The target is the PAN domain of the G-type lectin S-receptor-like serine/threonine-protein kinase B120 from Arabidopsis thaliana. Its site combines strand and loop residues, with hydrophobic side chains lying among polar and charged ones.

Target sequence: CERNISVGEDEFLTLKSVKLPDFEIPEHNLVDPEDCRERCLRNCSCNAYSLVGGIGCMIWNQDLVDLQQFEAGGSSLHIRLA

The starting design is a minibinder of 86 residues: SEVREVIVKGVTIEARRGADENPNYERVIAIIRHRGRGRVVAMALPKDPNSPERRRMFEDVLNAARALGVDPNDPEIRAAVREVLQ

The two are predicted to dock like this:
């Protein structure tokens, strides 16, 4: 998947302390954060990914509506900007 | 990425924009925060400001604000969301 990225622009916005959304697509064999990120980038439908300790990589192909962010706890979610 | 932010009545409303593969679309991430908690809406939207998808995102962001205890009918809140999303 190829996208137009301006110099200095991030490909993902990282949100901390998020309640992970439903309908994850598991990629449990990917346990390296960079591998998880690249799997999402290579799939143009991928809108977000998360790597969760003890579980592995998860990706999401749907719109992300009304994600809950806590004061603390939760997981990190990386939302695609490009 | 472009960032827009408005703070009103203790509510922080932020949006970030990124490129989509389709040049007629952009990716928009809106974040609403109130009293240490947040809600997020992220969509790929047509750049046409009158598109139904943009009106839907506006309403989704207001619904997210309601979930945080913010009055979605407050004119200052509605103006802030509109400003951030335009």

The binder's fourth strand makes backbone hydrogen bonds along the target from Leu64 to Gln69, while its third strand rests against target Leu13, Ile79 and Leu81. All structures and binding changes described here are computational predictions, not observations. Each step mutates the running best, initially the starting design.

The first step, R37E+A44R, alters the fourth strand, where binder Arg37 grazes target Gln69 and Glu71, and binder Ala44 grazes target Asp63. The variant looks like a far better binder in the predictions and becomes the running best. Both new side chains make only marginal contact, but binder Met43 now lies against target Asp63. A positive charge near that aspartate may help, although the two mutations' contributions cannot be separated.

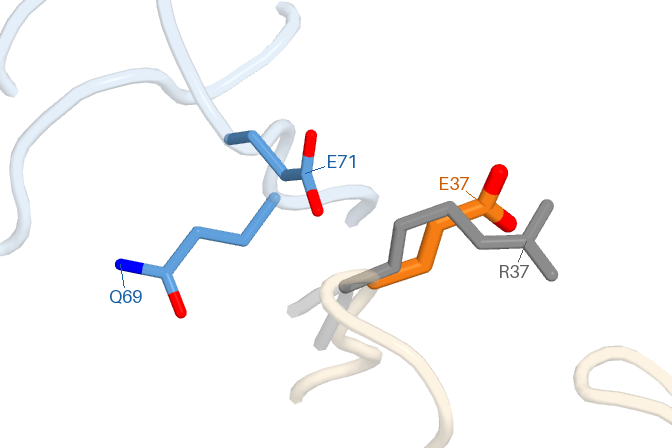
R37E with target Gln69 and Glu71, showing the old side chain in gray, the new one in orange and target residues in blue. Each close-up shows one of several predicted models, with close polar atoms joined by dashes; the text follows the consensus of the predictions, so the two can differ.

G38L adds a side chain to the fourth strand where binder Gly38 shares a backbone hydrogen bond with target Gln69. This binder is predicted to underperform the running best. The leucine rests against Gln69, but the backbone bond is gone, as is binder Arg33's hydrogen bond to the same glutamine. The added bulk probably disturbs the close pairing of the chains.

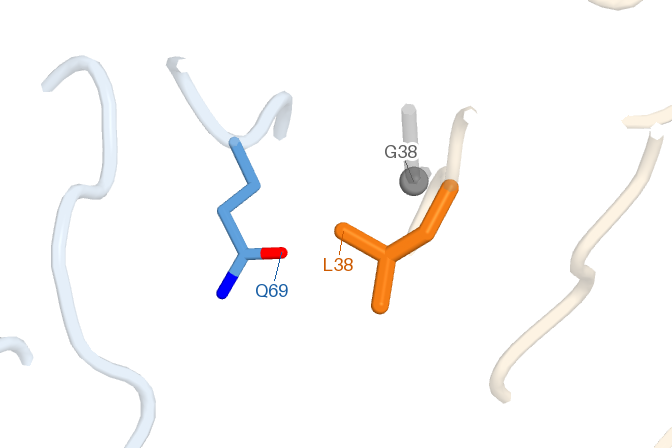
G38L with target Gln69.

E37L replaces binder Glu37, which only brushes target Gln69. The variant's affinity is estimated to be close to that of the running best, so glutamate stays. Leucine makes equally little contact, and additions elsewhere, including a salt bridge from binder Arg56 to target Asp63, bring no net benefit. The earlier gain therefore seems not to require a negative charge here.

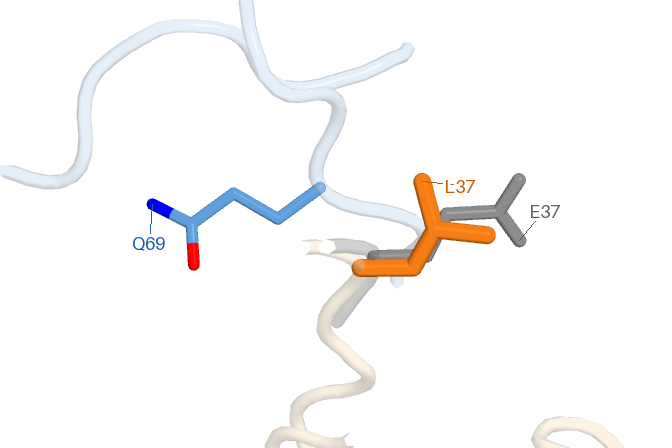
E37L with target Gln69.

S1H+G18L changes the binder's terminal Ser1, lightly touching target Glu9 and Leu81, and its second-strand Gly18, just reaching Leu81. With these mutations, the binder is expected to bind far less avidly. His1 hydrogen-bonds to target Ser6 and Glu9, and both new residues press against Leu81, but binder Ala19 loses its backbone bond to that leucine. Crowding by either mutation may cost more than the new contacts return.

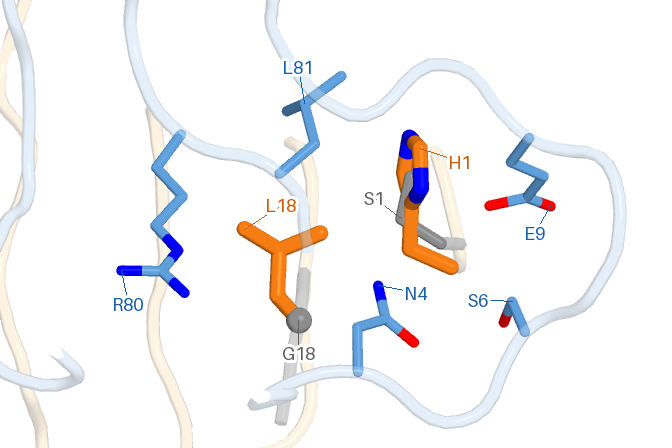
S1H+G18L with target Asn4, Ser6, Glu9, Arg80 and Leu81, the old binder superimposed on the new pose.

R35Y replaces binder Arg35, a loop residue in glancing contact with target Glu71. The modelled variant looks like a worse binder than the running best. Tyrosine touches Glu71 just as lightly, so the contacts do not explain the decline, though a longer-range attraction to the glutamate may be lost.

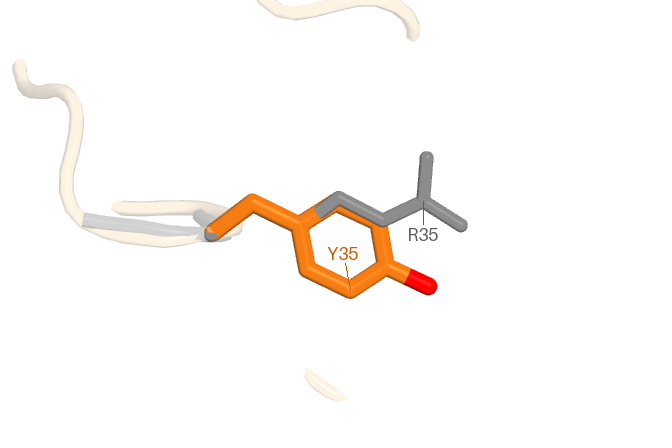
R35Y, with no target residue near enough to be drawn.

E37W+G38N changes two fourth-strand neighbours, binder Glu37, which brushes target Gln69, and Gly38, which bonds to its backbone. The binder is predicted to fall far short of the running best. Trp37 merely skims target Glu71. Asn38 contacts and hydrogen-bonds to Gln69, but the bond between the backbones and that from binder Arg33 both disappear. The resemblance to G38L suggests that position 38 has little room, although the tryptophan may contribute.

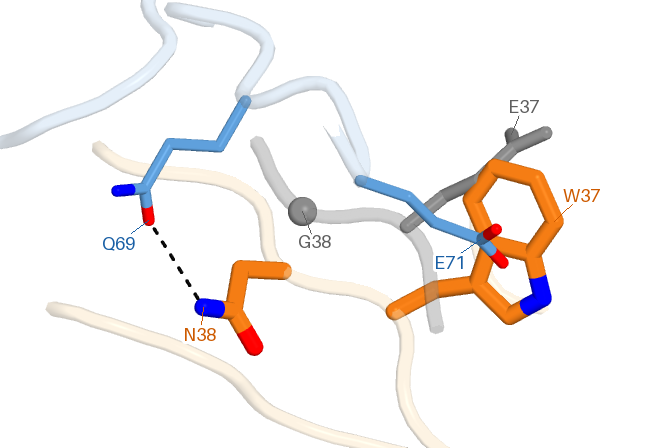
E37W+G38N with target Gln69 and Glu71.

In I29Y+M43Y, tyrosines replace the binder's third-strand Ile29, nestled against target Leu13, Ile79 and Leu81, and fourth-strand Met43, which lies on target Asp63. Affinity is estimated to be far lower than that of the running best. The variant cannot be placed reliably on the target, so its contacts are unknown. A large ring with a polar tip may fit poorly among those three aliphatic residues, but neither mutation is tested alone.

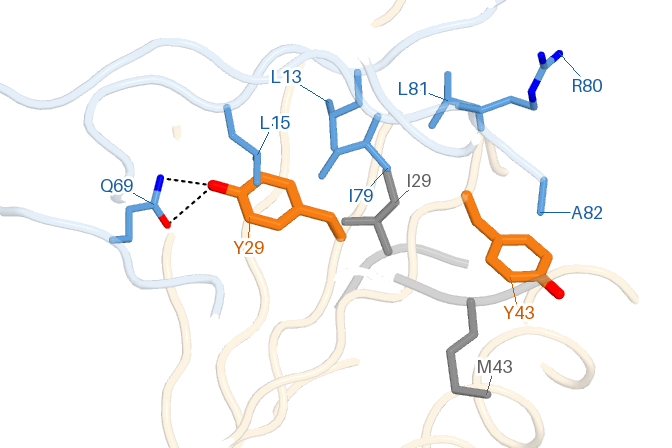
I29Y+M43Y with target Leu13, Leu15, Gln69, Ile79, Arg80, Leu81 and Ala82.

R35K returns to the binder's loop arginine at the fringe of target Glu71. With lysine, the binder is expected to bind much as before, and arginine is retained. The contact stays faint, while binder Ala42 gains one with target Ile79. Set beside R35Y, this suggests that a flexible, positively charged side chain suits the position.

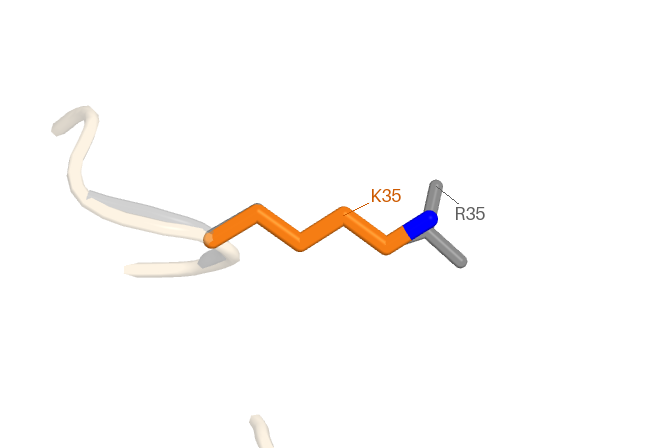
R35K, with no target residue near enough to be drawn.

I31Y+R39Y alters the binder's third-strand Ile31, which grazes target Leu13, Leu15 and Gln69, and fourth-strand Arg39, which lies against target Asp66 and Gln68 and forms a salt bridge with the aspartate. In the predictions, this looks like a far worse binder. Tyr31 contacts and hydrogen-bonds to Gln69, while binder Arg33 loses its own bond there. Tyr39 preserves the packing but, being uncharged, cannot form the salt bridge. Either loss could underlie the decline.

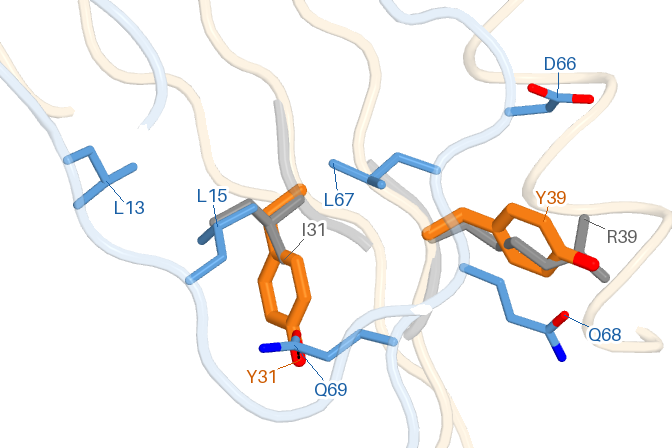
I31Y+R39Y with target Leu13, Leu15, Asp66, Leu67, Gln68 and Gln69.

A19V enlarges binder Ala19, a loop residue whose backbone bonds to that of target Leu81. This binder is predicted to outbind the running best slightly, and takes its place. Valine preserves the bond and reaches target Ala82, a small nonpolar contact that may account for the gain.

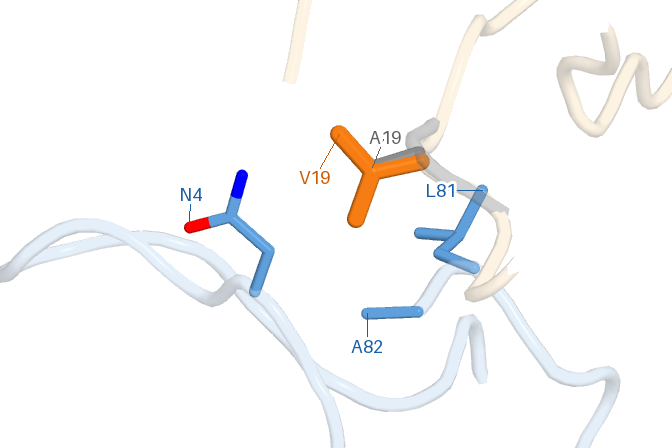
A19V with target Asn4, Leu81 and Ala82.

R33D reverses the charge of binder Arg33, which hydrogen-bonds to target Gln69 from the third strand. The estimated affinity is probably lower than that of the running best, and the mutation is set aside. Aspartate makes no lasting target contact, presumably because it is short and cannot donate a hydrogen bond as arginine does. New contacts with target Cys1 and Arg3 elsewhere appear not to compensate.

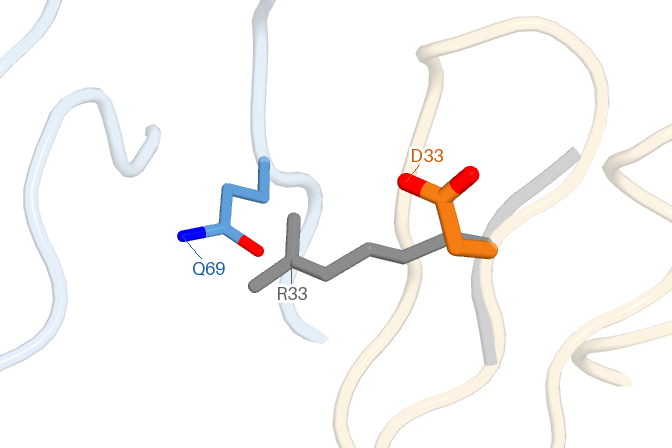
R33D with target Gln69.

R16Y replaces binder Arg16, which leans on target Leu13 from the second strand. With this mutation, the binder is expected to bind about as avidly as before, and the running best stands. Tyrosine also meets Leu13, suggesting that its ring can substitute for the nonpolar stem of arginine.

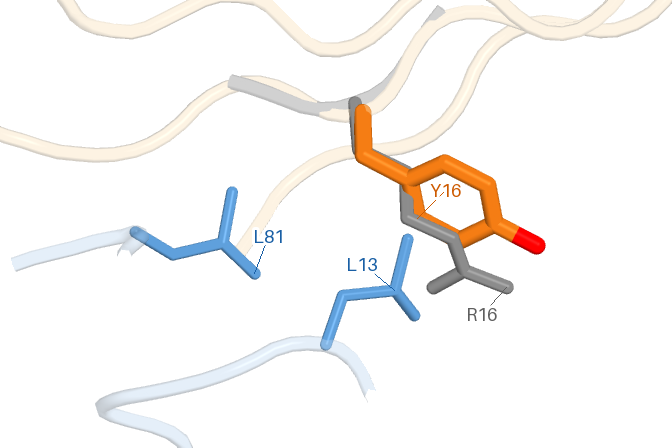
R16Y with target Leu13 and Leu81.

V41I adds one carbon to binder Val41, a fourth-strand residue just within reach of target Leu64 and Asp66. The modelled variant looks like a slightly better binder and is carried forward. Isoleucine touches the same residues just as lightly, leaving the gain unexplained by contacts.

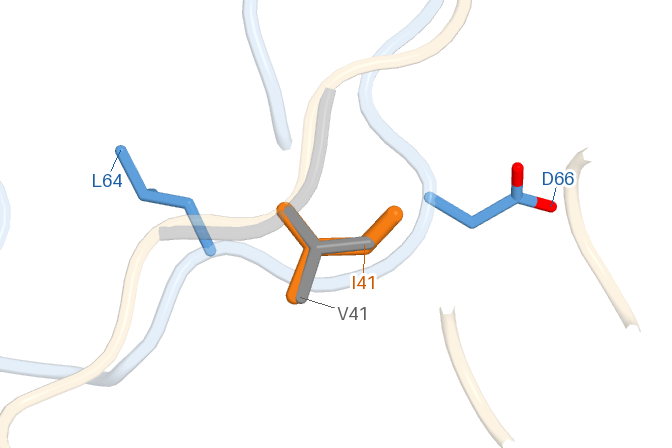
V41I with target Leu64 and Asp66.

R27T+I41V reverses that mutation and also replaces the binder's third-strand Arg27, which hydrogen-bonds to target Asn47 and lies against target Arg80 and Leu81, despite the nearby positive charges of target Arg3 and Arg80. The binder is predicted to underperform the running best by a wide margin, and no dependable bound arrangement emerges. Since valine at position 41 carries only a slight penalty, R27T is the likely main cause. Arginine's reach and hydrogen bonding seem to outweigh any repulsion.

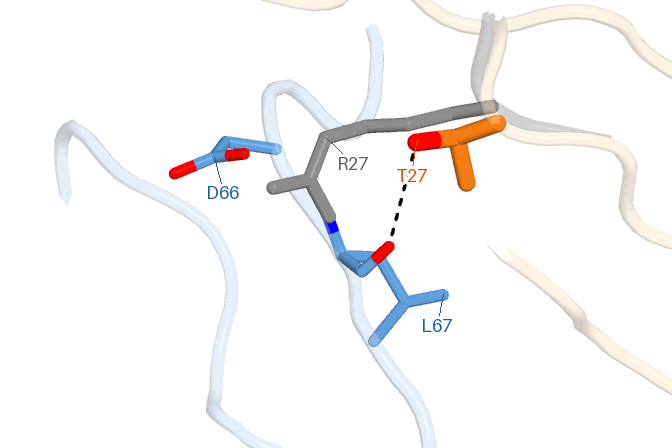
R27T with target Asp66 and Leu67, the old binder superimposed on the new pose.

E53K+D60H removes two acids from the binder's first helix, where Glu53 has no persistent target contact and Asp60 rests on target Val65. Affinity is estimated to be higher, and the variant becomes the running best. Lys53 forms a salt bridge with target Asp63, and His60 stays on Val65. The binder's fourth strand also trades contacts: Ile41 meets target Val65 and Ala42 meets target Ile79, for example, while Val40 loses its backbone bond to target Asp66. A less negative helix plausibly suits this acidic stretch, though neither mutation can be credited alone.

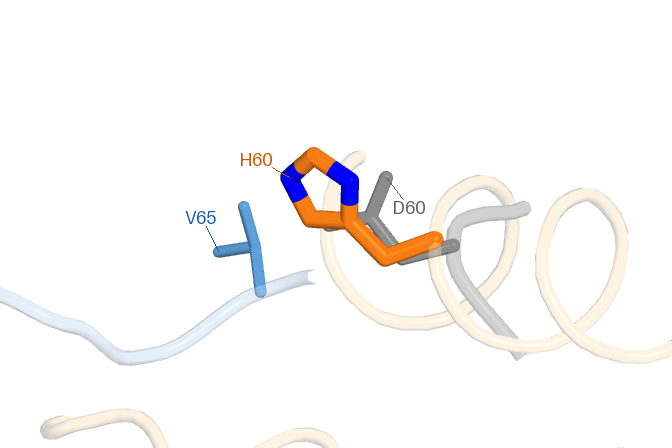
D60H with target Val65.

V19E+E21A changes the binder loop in which Val19 bonds to the backbone of target Leu81 and Glu21 lies against target Cys1 and Cys44. With both mutations, the binder is expected to bind much as before, so neither is kept. Glu19 retains the backbone bond and meets target Asn4, whereas Ala21 only skims the cysteines and nearby residues. These side chains may matter little, or their effects may cancel.

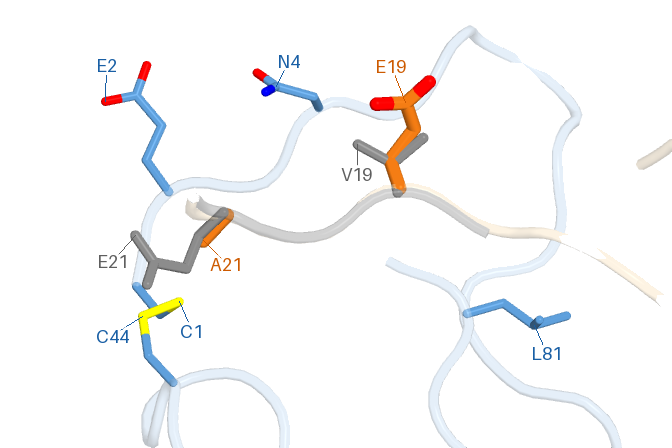
V19E+E21A with target Cys1, Glu2, Asn4, Cys44 and Leu81.

R16Y recurs in a background where binder Arg16 touches both Leu13 and Leu81 of the target. As modelled, the variant looks like neither a better nor a worse binder, and arginine stays. Tyrosine keeps only the Leu13 contact, implying that reaching Leu81 from here adds little.

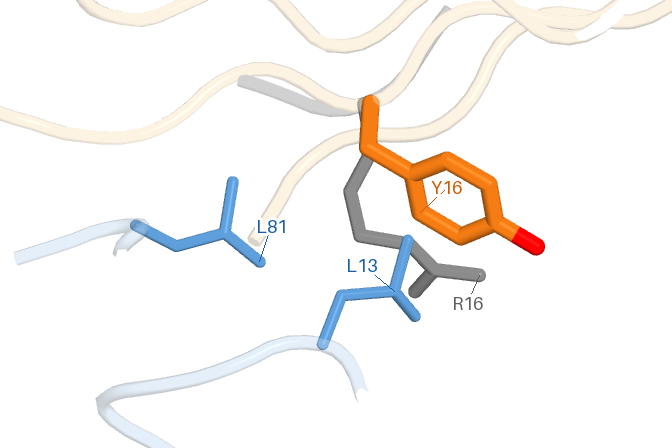
R16Y with target Leu13 and Leu81.

R16Y+V19K replaces the same arginine together with binder Val19, the backbone partner of target Leu81. This binder is predicted to match the running best and is not adopted. Tyr16 again rests on target Leu13, while Lys19 keeps the Leu81 bond and adds one to the backbone of target Asn4. Position 19 probably tolerates varied side chains because its main interaction runs through the backbone.

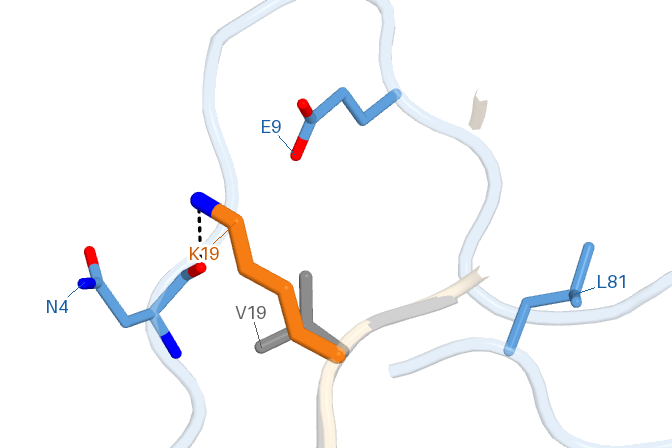
V19K with target Asn4, Glu9 and Leu81.

The best design overall carries A19V+R37E+V41I+A44R+E53K+D60H. It is predicted to bind far better than the starting design, and its interface is modelled with confidence.

Final sequence: SEVREVIVKGVTIEARRGVDENPNYERVIAIIRHRGEGRVIAMRLPKDPNSPKRRRMFEHVLNAARALGVDPNDPEIRAAVREVLQ

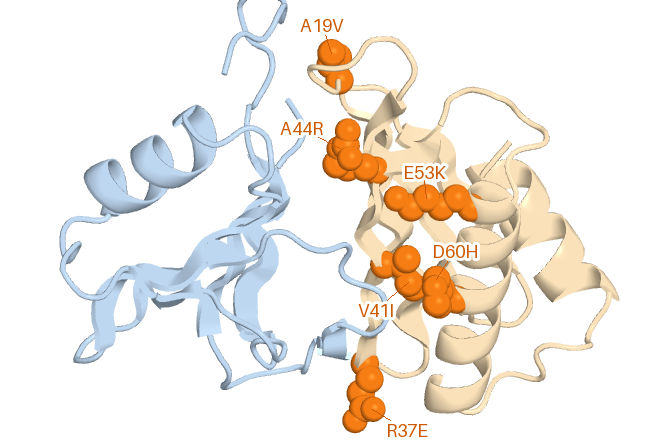
The whole final complex, with the target in pale blue, the binder in pale orange and side chains that differ from the start as orange spheres.

Against this target, the predictions favor preserving backbone hydrogen bonds, which join binder Gly38, Val40, Ala42 and Val19 to target Gln69, Leu67, Leu64 and Leu81, respectively. Glycine fares best at position 38, whereas position 19 is permissive, with valine slightly ahead of alanine. Aliphatic side chains cover the hydrophobic surface, binder Ile29 on target Leu13, Ile79 and Leu81, and binder Val40 on target Leu15 and Leu67. Isoleucine has a small edge at binder position 41.

Around this core, the predictions favor long, basic side chains on the binder: Arg27 for target Asn47, probably Arg33 for target Gln69, and arginine or lysine at position 35. Support for binder Arg39 at target Asp66, binder Arg44 and Lys53 near target Asp63, and binder His60 on target Val65 comes only from paired mutations, as does that for Ile29. The changes to avoid are shortening Arg27, enlarging Gly38, placing tyrosine at position 35 and, at least in the pairs tried, adding bulky residues at binder positions 1 and 18, 29 and 43, or 31 and 39. Extra side-chain packing is not expected to pay when it disrupts the backbone bond to target Gln69 or Leu81.